Side-chain replacements in a nanobody against a Buchnera 5'-3' exonuclease

The target was the 5'-3' exonuclease domain from Buchnera aphidicola subsp. Schizaphis graminum: IYPKEFIDLLALMGDSSDNIPGVPKIGIKTALFLLKKFSNIKNIYNNIEKIQSLPFRNAKNAAIQLKNYKKTAFLSYQLAKIKLDVPINITSEEITLKK

The starting binder was a 126-residue nanobody: EVQLLESGGGEVQPGGSLRLSCAASGFDFLRYGMSWYRQAPGKQREWVSTITVFGRPIYAESVKGRFTISRDNAKNTLYLQMSSLRAEDTAVYYCAAIHFKKSIYYYKDPAAMDYWGQGTLVTVKP

Folding the sequences together gives this model.
Amino acid sequence: IYPKEFIDLLALMGDSSDNIPGVPKIGIKTALFLLKKFSNIKNIYNNIEKIQSLPFRNAKNAAIQLKNYKKTAFLSYQLAKIKLDVPINITSEEITLKK
Amino acid sequence: EVQLLESGGGEVQPGGSLRLSCAASGFDFLRYGMSWYRQAPGKQREWVSTITVFGRPIYAESVKGRFTISRDNAKNTLYLQMSSLRAEDTAVYYCAAIHFKKSIYYYKDPAAMDYWGQGTLVTVKP
């Protein structure tokens, strides 16, 4: 089972611990807002021209960052998809057994 | 310093309602799934409900339809609206936080929770 919504979240905000770049200056707050409105990064980019006018803090800067880093966002999507498929079974139980 | 501070517990008649709150600080609330657990005297702590970072609620069968979990990300606060309360709902209720990457698979497992509150007592009078 793929937790689809988490892949798009990581694609936008990144994850430095897993070397997923994300879109610069897009944090979890902005990423959650965009995903609640547009559902996934494909739809976000299909509506890219509307983002600067949305009612959240720094919407203009977010639109600029999304436009400038589109290739990075979709690369980050692929990286996040791979990461969630592989390390999913690292658990609190496994941490206790190993370190 | 991480803190989870529960409030809103008290005594209530059967069929009554209470609203629990959990004020969170010291961590990035938006990165955490939030849960309620409860522990009745002499029993093990049991999972009650979880709300994901996307705001999607999940409930134990024993409380489905009677309890409503919600979160206010602007106030870093978790809520549990309890209604149609019964004697078996008497317990200490705990707020807990789990990182969203773990919550996908382990939201019911108390060992997976990163942070715990101190608890608030709910008593449903016979």

The target site combined hydrophobic helix residues, including Phe6, Leu9, Ile28 and Leu32, with charged ones such as Glu5, Lys29 and Lys36. Target loops supplied Ile1 to Pro3 and an acidic stretch from Asp15 to Asp18. Numbering is sequential along each chain and follows no antibody scheme. Every structure and binding outcome described here was computed, not measured. Each step modified the reference, meaning the best design so far.

In step 1, K101H in CDR3 probably impaired binding. Histidine is shorter than lysine and mostly uncharged, which might matter near acidic residues. However, neither this variant nor the starting binder could be placed reliably on the target, so no contact explained the result.

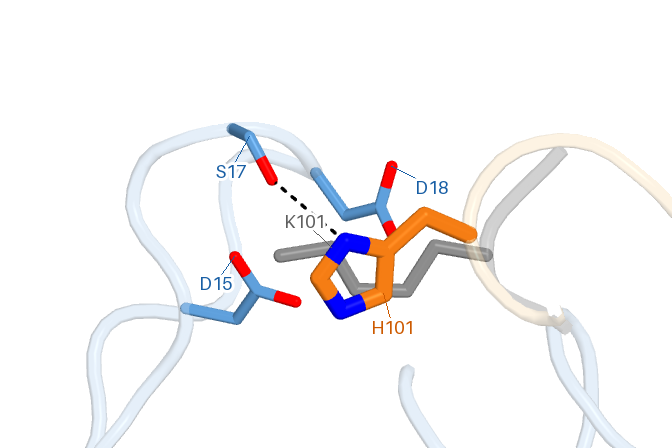
K101H near target Asp15, Ser17 and Asp18, with the old binder laid onto the new pose, the old side chain gray, the new one orange and target residues blue. These views use one predicted model apiece and draw its polar contacts as dashes; some don't hold up in repeat predictions, and the text doesn't count them.

In step 2, the predicted interaction of the R31M/F54W/R56Y variant lost strength against the reference. The replacements removed positive charges from CDR1 and CDR2 and enlarged an aromatic ring. The binding geometry remained uncertain, and no single replacement could be blamed.

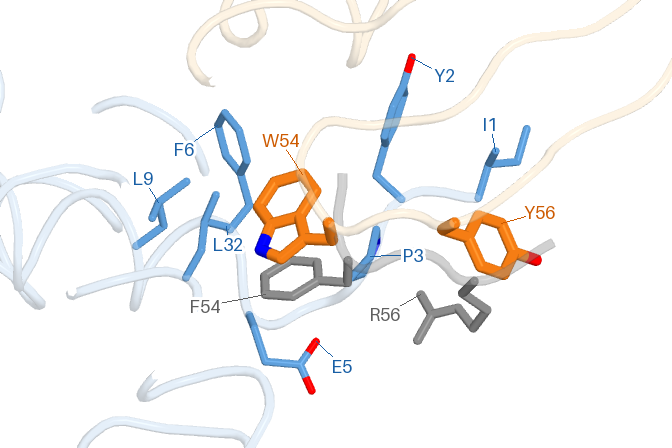
F54W and R56Y among target residues including Tyr2, Glu5, Phe6 and Leu32.

Carrying I58N in step 3, the binder was predicted to bind better, and it became the reference. The model now settled on a defined pose, although Asn58 in CDR2 made no lasting contact with the target. The benefit of this smaller, polar side chain may have been indirect, perhaps through loop shape.

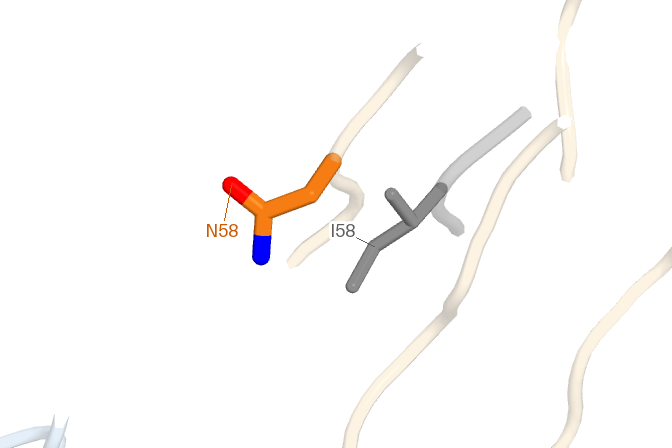
I58N, with no target residue near enough to be drawn.

In step 4, T52N/Y107G/A111E had no expected effect on affinity and was not kept. In CDR3, Gly107 gave up the tyrosine's contact with target Ile1, while Glu111 met target Ile95 and formed a salt bridge with target Lys99. Binder position 52 had no stable partner before or after. Gains and losses may have cancelled.

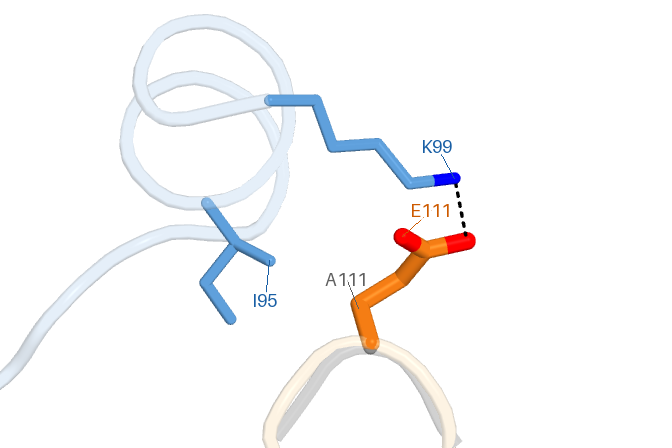
A111E beside target Ile95 and Lys99, with the old binder laid onto the new pose.

In step 5, V53I in CDR2 probably made no difference to binding. Valine had only grazed target Phe6, Leu9 and Leu32, and the larger isoleucine rested against Phe6. Meanwhile, binder Phe54 lost touch with target Leu35, possibly offsetting that gain. The reference stayed unchanged.

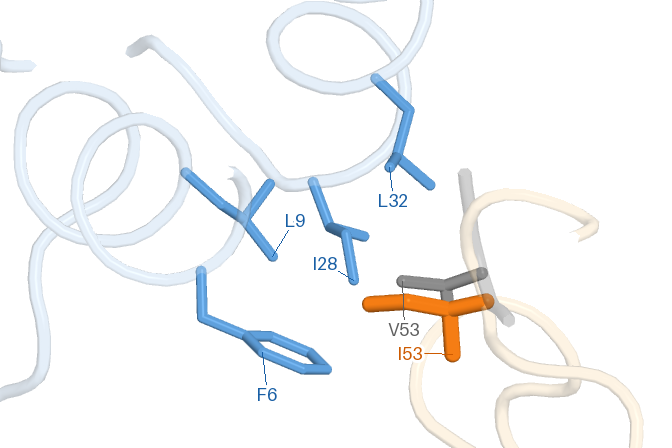
V53I facing target Phe6, Leu9, Ile28 and Leu32.

In step 6, the modelled interaction of the F54N variant lost a great deal of strength. The CDR2 phenylalanine had lain against target Glu5, Phe6, Leu9, Leu32 and Leu35, and with asparagine the binder no longer had a reliable placement. A small polar amide was presumably a poor cover for this largely hydrophobic patch.

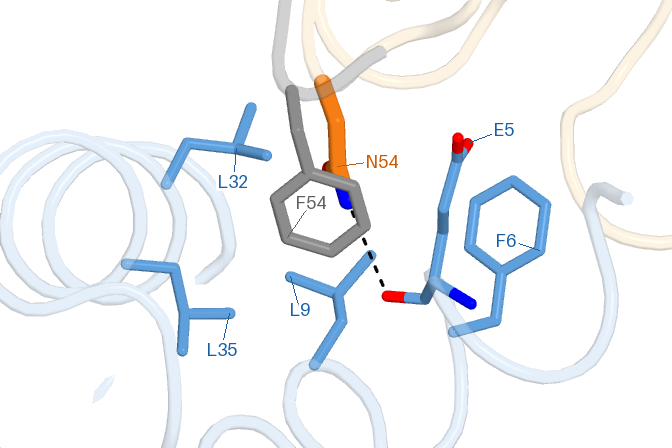
F54N with target Glu5, Phe6, Leu9, Leu32 and Leu35.

Carrying F54M in step 7, the binder was predicted to bind like the reference, so phenylalanine stayed. Methionine retained only target Glu5 and Leu35 as partners. The pose shifted, binder Thr52 gained a hydrogen bond to target Glu5, and binder Arg56 lost its salt bridge to that residue. Together with step 6, this suggested that hydrophobic bulk mattered more here than the ring itself.

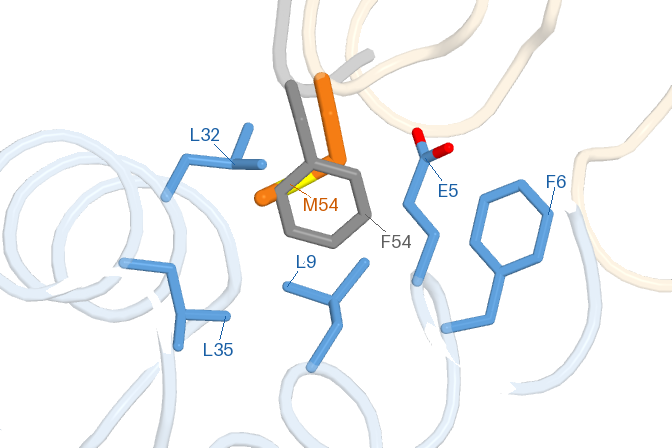
F54M with target Glu5, Phe6, Leu9, Leu32 and Leu35.

In step 8, no effect on affinity was expected from R31Y, and it was set aside. The CDR1 tyrosine kept arginine's contact with target Ile28 and added target Met13, but binder Lys101 lost its salt bridge to target Asp18. Extra local packing thus need not improve the whole interface.

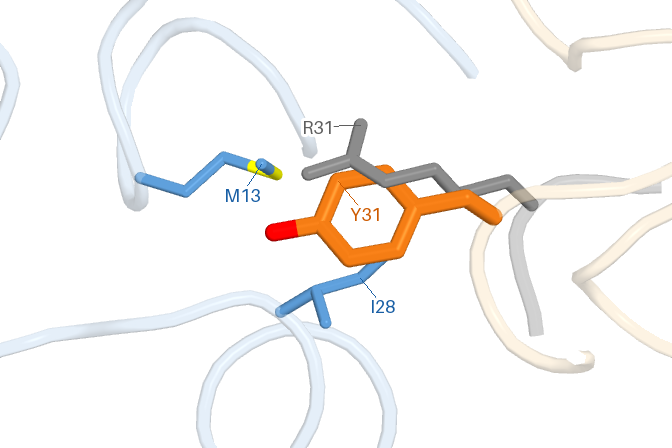
R31Y next to target Met13 and Ile28.

In step 9, K101Y/I104Y/Y105R probably impaired binding severely. In the reference CDR3, Lys101 formed salt bridges with target Asp15 and Asp18, Ile104 nestled against target Tyr2, Phe6 and Leu84, and Tyr105 hydrogen-bonded to the backbone of target Leu84. The variant had no dependable pose. Lost charge pairing and crowding were both plausible causes, but the replacements were not tested separately.

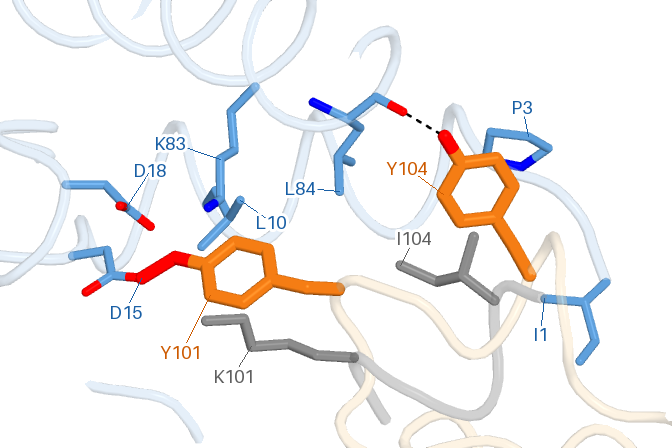
I104Y and K101Y among target residues including Pro3, Asp15, Asp18 and Leu84.

In step 10, the computed interaction of the I104L variant kept the strength of the reference without displacing it. Leucine held on to target Phe6 and Leu84 and traded target Tyr2 for Pro3. The binder shifted, losing CDR1 contacts while its Asn58 gained hydrogen bonds to target Glu94 and Lys98. A similar aliphatic side chain therefore seemed tolerable.

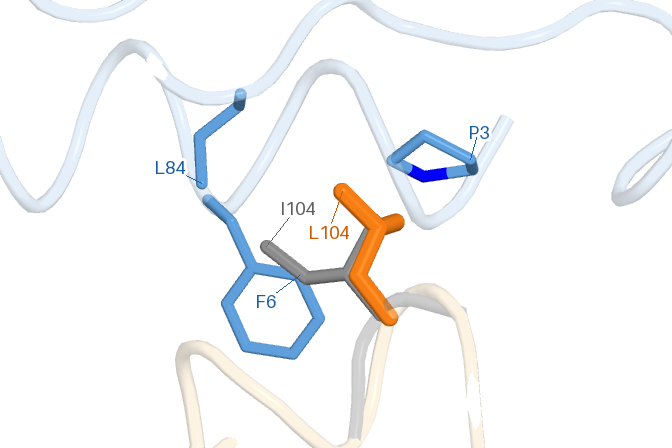
I104L with target Pro3, Phe6 and Leu84, the old binder laid onto the new pose.

Carrying T52N/G55E/Y107G in step 11, the binder was predicted to bind better, and these replacements joined I58N in the reference. Two previously unengaged CDR2 positions now brushed the target, Asn52 at target Pro3 and Glu55 at target Lys36, while Gly107 lost the contact with target Ile1. Since T52N and Y107G had brought no gain alongside A111E, attraction between Glu55 and the lysine was a plausible contributor, though G55E was never tested alone.

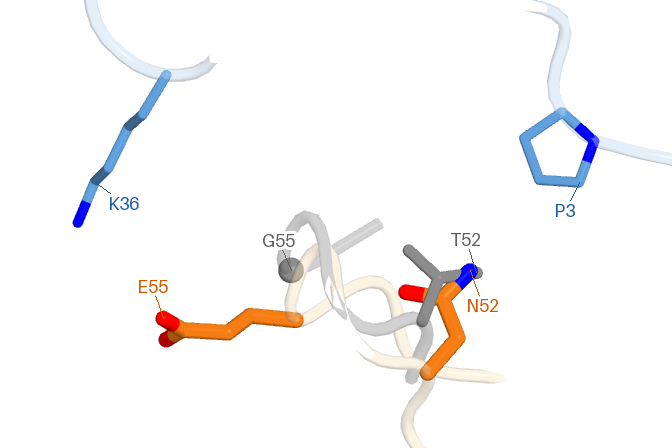
T52N and G55E near target Pro3 and Lys36.

In step 12, the expected effect of I104L/G107Y/A111E on affinity was detrimental. Leu104 kept target Phe6, exchanged target Tyr2 and Leu84 for Pro3, and made a backbone hydrogen bond with target Ile1. The restored Tyr107 also met Ile1, and Glu111 engaged target Lys98. These contacts did not explain the decline, and the reference stood.

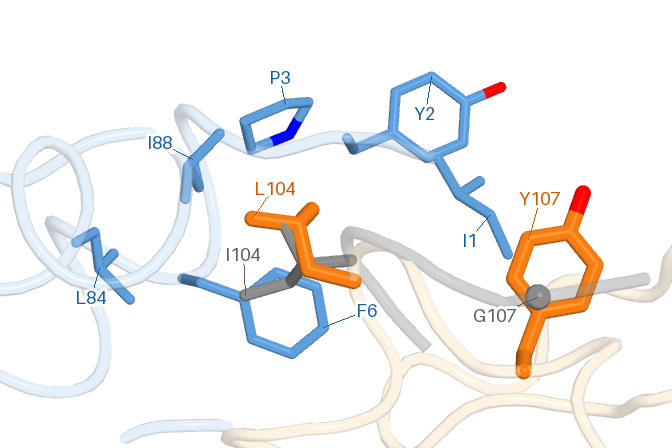
I104L and G107Y among target residues including Ile1, Pro3, Phe6 and Leu84.

In step 13, F100W probably made no difference to binding and was not adopted. Either CDR3 ring lay against target Phe6, Leu9 and Leu10, so the larger one found no new partner. Elsewhere, binder Glu55 pressed closer to target Lys36, while binder Lys101 lost a hydrogen bond to target Ser17.

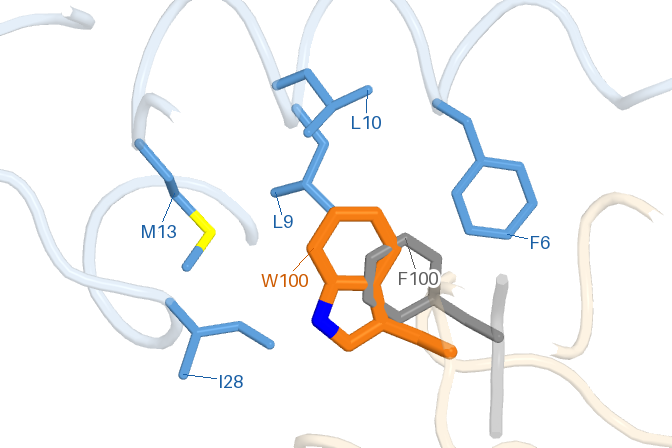
F100W with target Phe6, Leu9, Leu10, Met13 and Ile28.

In step 14, the predicted interaction of the L30Q variant lost strength against the reference. The CDR1 leucine had leaned on target Ile28 and Lys29, whereas glutamine only skimmed them and target Leu32. Its polar amide likely suited this surface less well. Binder Lys101 also lost its salt bridge to target Asp18.

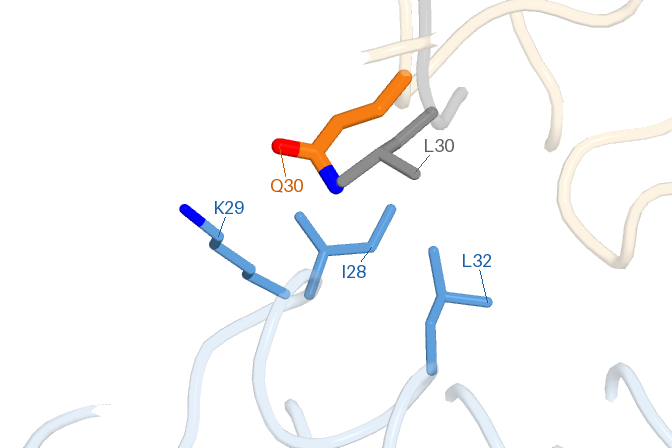
L30Q beside target Ile28, Lys29 and Leu32.

Carrying V53I in step 15, the binder was predicted to bind better, and it became the reference. Valine and isoleucine both contacted target Phe6, but binder Leu30 now reached target Leu32 and binder Phe54 reached target Pro3, although binder Lys101 lost its packing against target Asp15. The same replacement had been neutral in step 5, so its value apparently depended on the changes adopted in step 11.

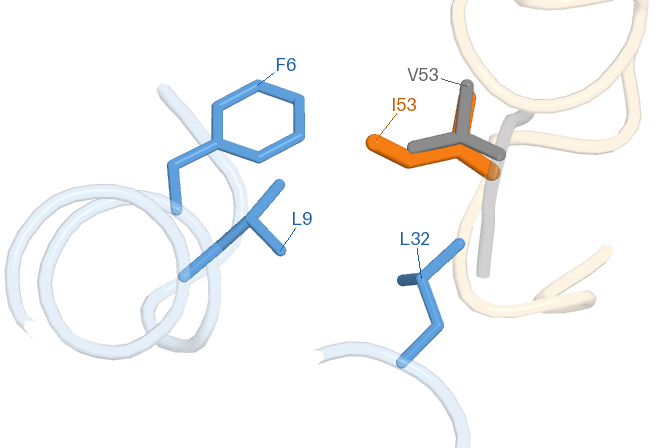
V53I with target Phe6, Leu9 and Leu32.

The best design overall carried T52N/V53I/G55E/I58N/Y107G and was predicted to bind far better than the start, with moderate confidence in its modelled interface. Its sequence was: EVQLLESGGGEVQPGGSLRLSCAASGFDFLRYGMSWYRQAPGKQREWVSTINIFERPNYAESVKGRFTISRDNAKNTLYLQMSSLRAEDTAVYYCAAIHFKKSIYYGKDPAAMDYWGQGTLVTVKP

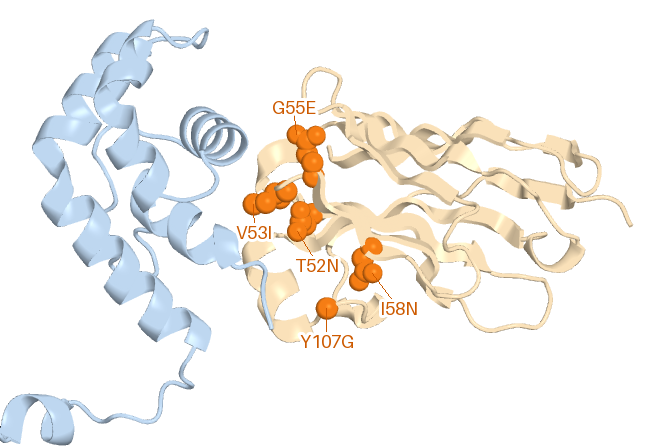
The final complex, with the target pale blue, the binder pale orange and side chains that differ from the start as orange spheres.

The predictions favored hydrophobic cover for target Phe6 and its neighbors, supplied by binder Ile53, Phe54, Phe100 and Ile104, with binder Leu30 and Arg31 against target Ile28. Complementary charges surrounded this core, pairing binder Glu55, Arg56 and Lys101 with target Lys36, Glu5 and Asp15, respectively. Asparagine was preferred to isoleucine at binder position 58, despite lacking a stable contact. The hydrophobic replacements F54M, F100W and I104L were each tolerated alone but brought no predicted gain. The predictions argued against polar amides at binder positions 30 and 54, and both variants that gave up Lys101 fared worse, one of them with other changes alongside.